# Substitutions in a nanobody against AcrIIC3

The target is AcrIIC3: MSMKEHTKISPDTRRKVRKRDKDCCILCGRPWYLECAHYISRAQGGMGIPENLVMLCRDCHFKYDNGGYREEFKKYIRDYLNSTYKNWDEKKLVYDKYSWVGGSDED

The starting nanobody is: QVQLVESGGGLVQAGGSLRLSCAASGSISGVLRAGWYRQAPGKQRELVAAIFSRGTILYADSVKGRFTLSRDNAKNTVYLQMNSLKPEDTAVYYCNVRDSDLYWGQGTQVTVSS

Structure prediction before any mutation:
């Protein structure tokens, strides 16, 4: 599968993330204008998996992607995801085209 | 099954201070997020401050430097110290805790007179 396919958010994944996040923005708690946001962006190879996704309202999502709040919000989202998943590893959220090779060591 | 009880609200003059408390009926250690939201009449509920599981604290821009959020896991309580209060801070303040579910308190009124 290509990077485009691995970074895409499937409808099933979107539903799982929305349910996990209780239909609310994980930062501000707003329940309206929700978007499913990549923690590590698609452009950087961030996969469309729940471990890399959070529900953000449109305003918080915009501030994360385009505003001066990116590094601040990154810390909050990382804390949230790291606390949500037992073995969360930020390094494993990026698509690696060589990870499918049989017998490869886990880094 | 967490119940949240807020206290510490009231009427205060501008420039004054209040300390809000949110007592939880169960353990709040390890919750994903705990904090305070507020809602003024005719406005949407907004985040005031939240502490995440690992201790990272998010403040709304309008309260940075004036409000301090803290957590006492031994007492299962979240505190909001509000200093330098302004009439714009007048609202009902709600405690919120997120673990596997999302819990809200019933709210406590804060009124700041000019």

All structures and outcomes here are computed predictions, with no laboratory measurement behind them.

## Trial 1: T56S

The T56S variant is set against the starting nanobody, and its predicted binding is superior. In the binder's CDR2, T56 rests against target Y76 and hydrogen-bonds to target D79, both helical residues. Serine keeps the hydroxyl and both interactions, giving up only a methyl group, so the contacts do not explain the gain. This variant becomes the working design.

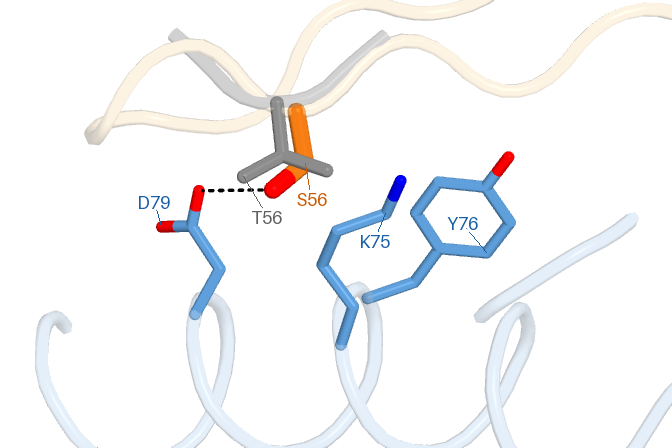
T56S beside target K75, Y76 and D79, with the old side chain in gray, the new one in orange and target residues in blue. Throughout, dashed lines are the polar contacts of just the one model drawn; the text counts only contacts that most of the models share.

## Trial 2: I57W

I57W is likely a large setback for predicted binding. CDR2 residue I57 hydrogen-bonds to target Y76 through its backbone, and with tryptophan the nanobody cannot be placed reliably on the target. Tryptophan could in principle make the same bond, so its bulky ring may be disturbing the local backbone or its neighbors. I57 stays.

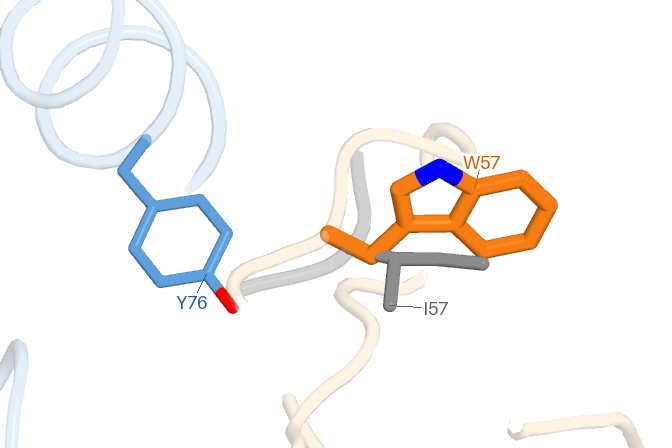
I57W shown with target Y76.

## Trial 3: R98Y

As for R98Y, the binder is predicted to end up binding worse than the working design. R98, in CDR3, lies against target K22 and hydrogen-bonds to target Y80 and the backbone of target R20. Tyrosine touches K22 and Y80 but makes neither hydrogen bond, and its packing apparently falls short of replacing them. The substitution is dropped.

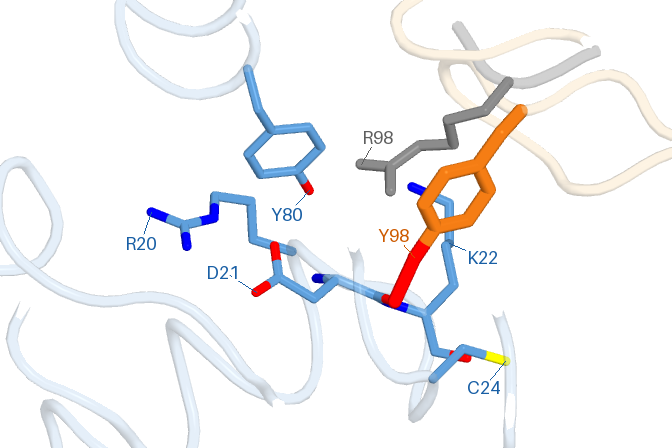
R98Y among target R20, D21, K22, C24 and Y80.

## Trial 4: R54S

Against AcrIIC3, R54S makes for a much worse predicted binder. R54, in CDR2, hydrogen-bonds through its backbone to target D79, lies along D79 and target N82, and also hydrogen-bonds to N82. The serine variant has no dependable binding pose. Serine is probably too short to cover the same stretch of helix or reach N82, and the working design keeps R54.

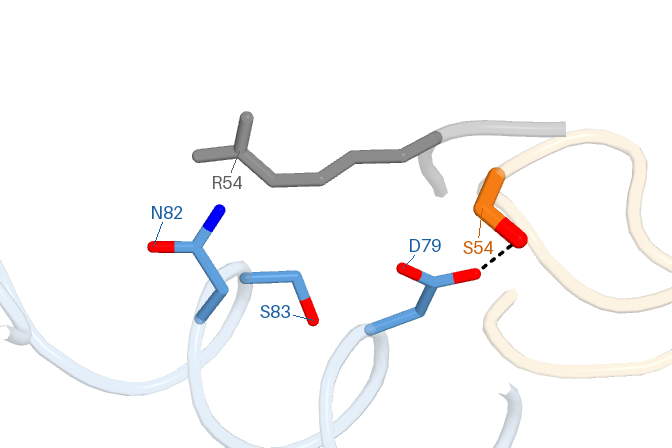
R54S next to target D79, N82 and S83.

## Trial 5: R98W

What R98W does to predicted binding, relative to the working design, is improve it greatly. The arginine's hydrogen bonds to target Y80 and the target R20 backbone disappear. Tryptophan keeps the contact with target K22 and spreads across target D21, C24, C25 and I26, mostly loop residues.

Nearby contacts shift too. Binder R33 gains a hydrogen bond to the backbone of target L27. Target K22 gains one from the backbone of binder D99, while losing its bond to the binder S100 backbone and its salt bridge with binder D101.

Tyrosine gives up the same arginine hydrogen bonds and fares worse, so an aromatic ring alone is not enough. The larger indole probably covers enough of this partly nonpolar loop to outweigh the lost polar interactions. R98W joins T56S in the working design.

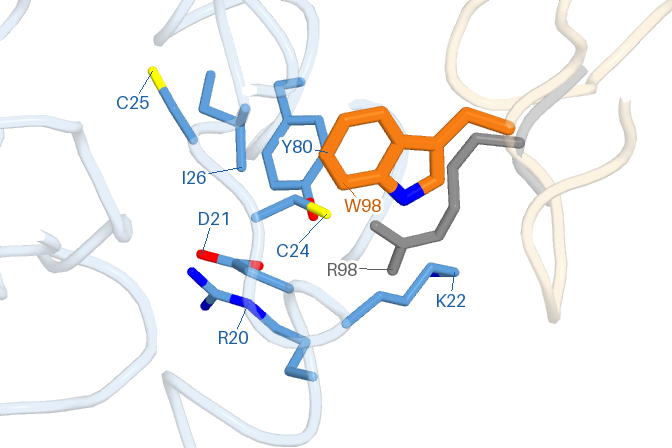
R98W with target R20, D21, K22, C24, C25, I26 and Y80.

## Trial 6: S53G

Following S53G, the nanobody is expected to bind the target more strongly. This CDR2 position makes a backbone hydrogen bond to target D79 both before and after, so the contacts offer no explanation. Glycine allows backbone angles that are difficult for other residues, which might let the loop sit against the helix with less strain. S53G is carried forward with T56S and R98W.

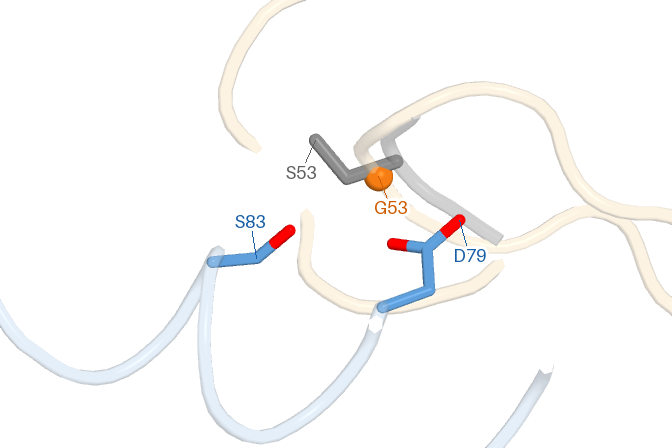
S53G near target D79 and S83.

## Trial 7: L58Y

Set against the working design, the L58Y variant is far inferior in predicted binding. L58, in CDR2, touches both target L27 on the loop and target Y76 on the helix, a nonpolar setting that suits leucine. With tyrosine, no convincing complex emerges. Its longer, rigid ring and polar hydroxyl may not fit between those residues. L58 is retained.

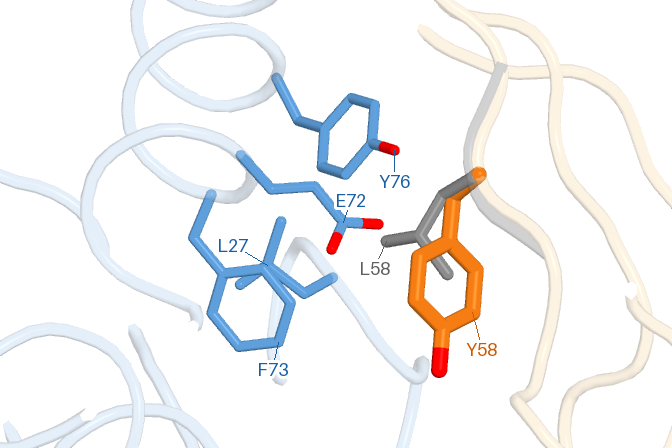
L58Y laid onto the earlier design's pose, with target L27, E72, F73 and Y76.

## Trial 8: G55Y

G55Y is predicted to be a major setback. The backbone of CDR2 residue G55 hydrogen-bonds to target D79, whereas the tyrosine variant has no reliable pose from which to read contacts. The turn may need a conformation that favors glycine, or it may lack room for a ring. This trial cannot separate the two, and G55 stays.

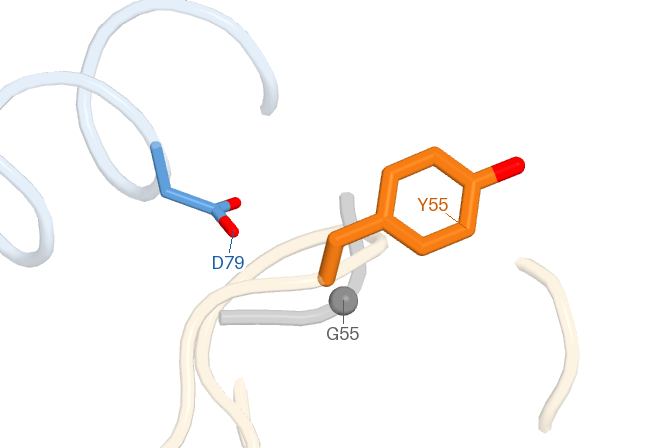
G55Y superimposed on the earlier design's pose, beside target D79.

## Trial 9: R54S

As for R54S, now in a working design that includes S53G and R98W, the binder ends up with worse predicted binding. Here R54 has its backbone bond to target D79, packs along D79 and target N82, and hydrogen-bonds to both the side chain and backbone of N82. Serine keeps the backbone bond and adds a side-chain bond to D79, but loses the packing and all contact with N82. Binder G55 also loses its bond to D79.

The penalty is milder than in trial 4, perhaps because the improved interface can hold a pose without the arginine. R54 is again kept.

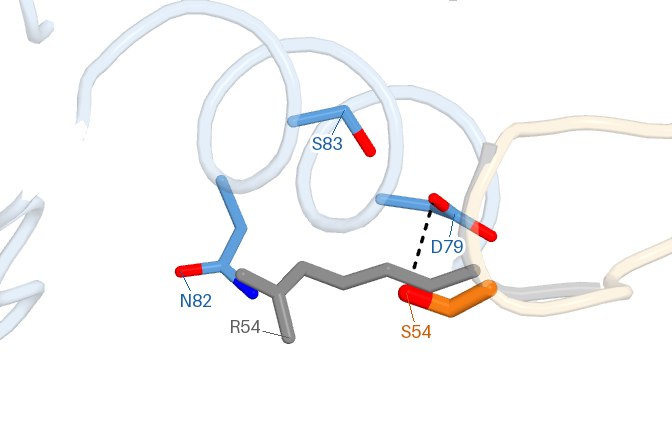
R54S shown against target D79, N82 and S83.

## Trial 10: R54Y

Against this target, R54Y is expected to make for a far poorer binder. Where arginine lies along target D79 and N82, tyrosine leaves the nanobody's placement uncertain. Size alone therefore seems insufficient at position 54. A stiff ring probably cannot follow the helix surface and present hydrogen-bond donors to N82 as flexible arginine does. The working design is unchanged.

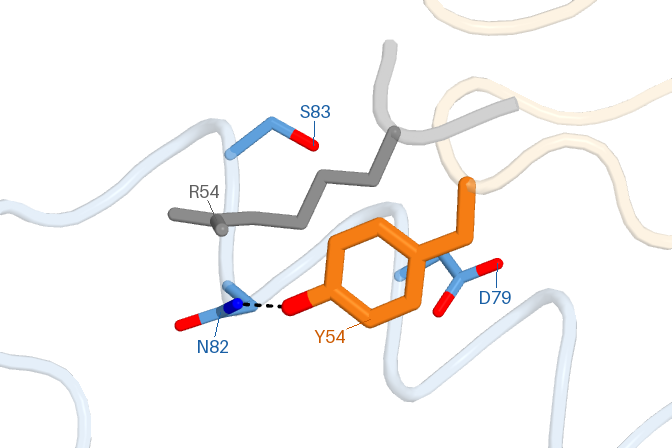
R54Y alongside target D79, N82 and S83.

## Trial 11: R33K

What R33K does to modelled binding is essentially nothing. R33, in CDR1, hydrogen-bonds to the backbone of target I26, and lysine does the same. Both are long, positively charged donors suited to a backbone carbonyl, which plausibly makes them interchangeable here. With no gain, the working design keeps R33.

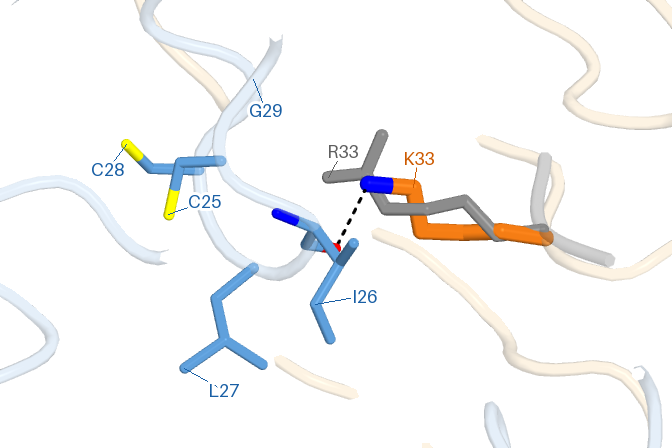
R33K beside target C25, I26, L27, C28 and G29.

## Trial 12: R54I

Following R54I, the binder is predicted to hold the target much more weakly. Arginine's contacts with target D79 and N82 give way to a complex with no trustworthy arrangement. Isoleucine is shorter, branches near the backbone and has no side-chain donor for N82, which suggests that nonpolar surface alone cannot do this job. It is not adopted.

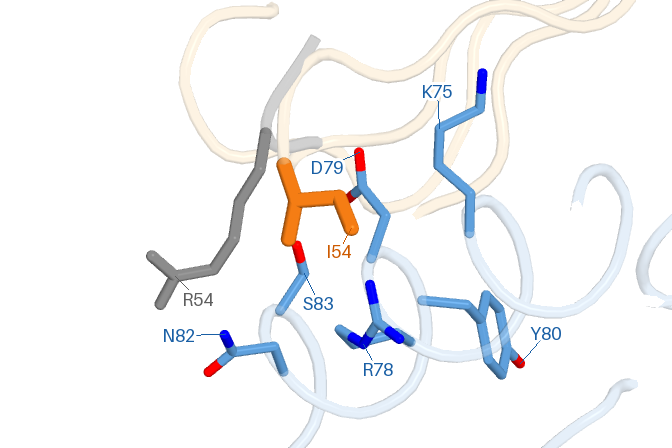
R54I laid onto the earlier design's pose, with target K75, R78, D79, Y80, N82 and S83.

## Trial 13: L32M

The L32M variant is compared with the working design, and its computed binding is inferior. L32, in CDR1, nestles against target Y80, S83 and T84. Methionine still meets Y80 and T84 but no longer touches S83. Both side chains are hydrophobic, so the difference probably lies in shape, with branched leucine filling this patch better than a slender, flexible chain. L32 remains.

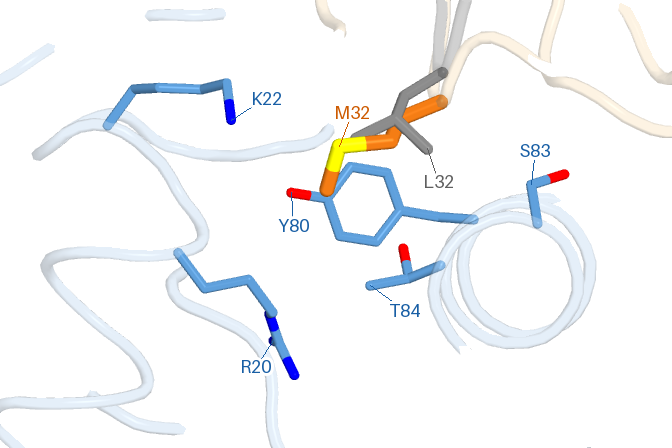
L32M with target R20, K22, Y80, S83 and T84.

## Trial 14: R54D

R54D is likely a severe setback, by prediction. The variant finds no well-defined pose in place of the one where arginine meets target D79 and N82. Aspartate is short and would bring a negative charge close to D79. Repulsion may contribute, but neutral serine, tyrosine and isoleucine also lose, so the shared cause is more plausibly the loss of arginine's flexible reach and hydrogen bonding. R54 stays.

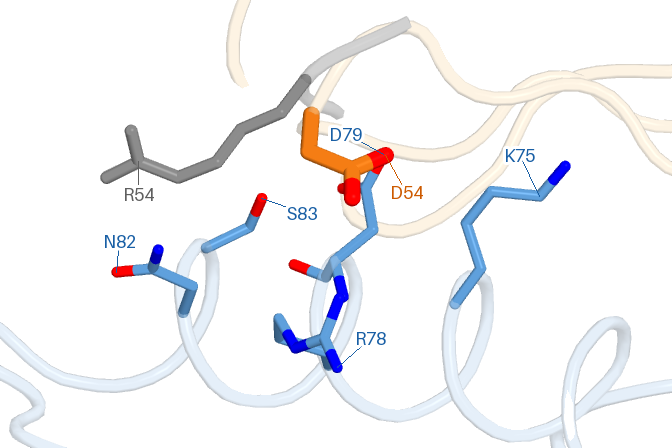
R54D superimposed on the earlier design's pose, with target K75, R78, D79, N82 and S83.

## Trial 15: L58I

As for L58I, the nanobody is expected to bind about as well as before. Isoleucine sits against target L27 and Y76 just as leucine does. The site seems to tolerate different branching when size and nonpolar character are preserved. The working design keeps L58.

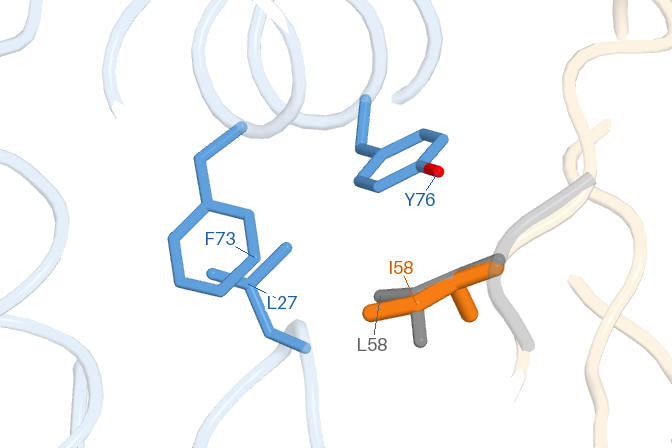
L58I next to target L27, F73 and Y76.

## Trial 16: L58R

Against AcrIIC3, L58R makes for a far worse binder in the prediction. Leucine's contacts with target L27 and Y76 have no readable counterpart, because the variant cannot be positioned with confidence. Arginine would put a long, charged side chain into a largely nonpolar site. Together with L58Y and L58I, this suggests a need for a medium-sized aliphatic residue. L58R is discarded.

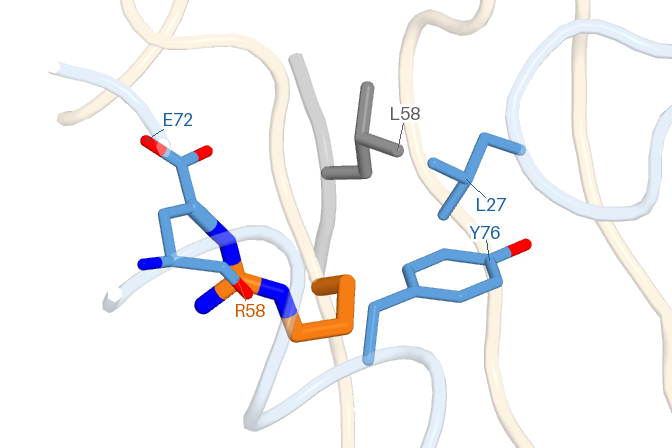
L58R near target L27, E72 and Y76.

## The final design: S53G, T56S and R98W

The best design overall carries S53G, T56S and R98W, and its predicted binding is far better than that of the starting nanobody, with a confidently modelled interface.

Its sequence is: QVQLVESGGGLVQAGGSLRLSCAASGSISGVLRAGWYRQAPGKQRELVAAIFGRGSILYADSVKGRFTLSRDNAKNTVYLQMNSLKPEDTAVYYCNVWDSDLYWGQGTQVTVSS

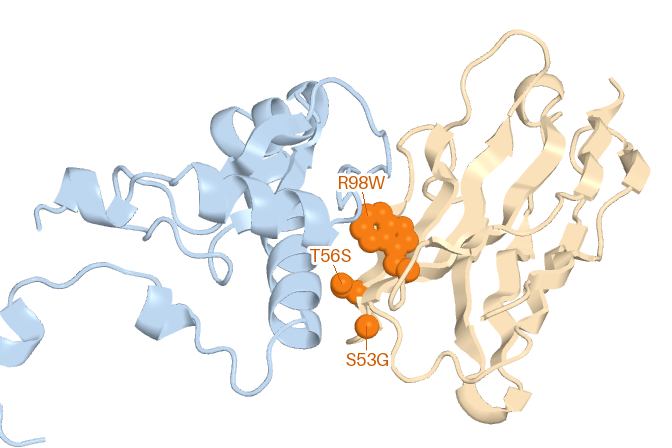
The whole final complex, with the target in pale blue, the binder in pale orange and the side chains that differ from the start as orange spheres.

## What AcrIIC3 wants from a binder

The predictions favor a CDR2 that fits closely around target D79, with backbone hydrogen bonds from binder G53, R54, G55 and S56. Small residues suit this turn: glycine at 53 and 55, and serine at 56. Position 54 favors arginine, which also reaches target N82, over every alternative tried.

Nonpolar packing surrounds this polar center. The predictions favor leucine or isoleucine at binder 58 against target L27 and Y76, and leucine over methionine at binder 32 against target Y80, S83 and T84. The largest gain comes from tryptophan at binder 98, which in the final model lies on target C24, I26 and Y80. Binder 33 accepts arginine or lysine as a donor to the target I26 backbone.

Other modelled contacts are untested. These include binder F52 on target Y76, D79 and Y80, binder D99 and L102 on target K22, and the framework's Y37 and L47 on target C28. Binder Q44, D61 and K64 meet target W32, Y69 and E72, respectively.

The predictions argue against large aromatic residues at binder 55, 57 and 58, arginine at 58, tyrosine at 98, and giving up the arginine at 54.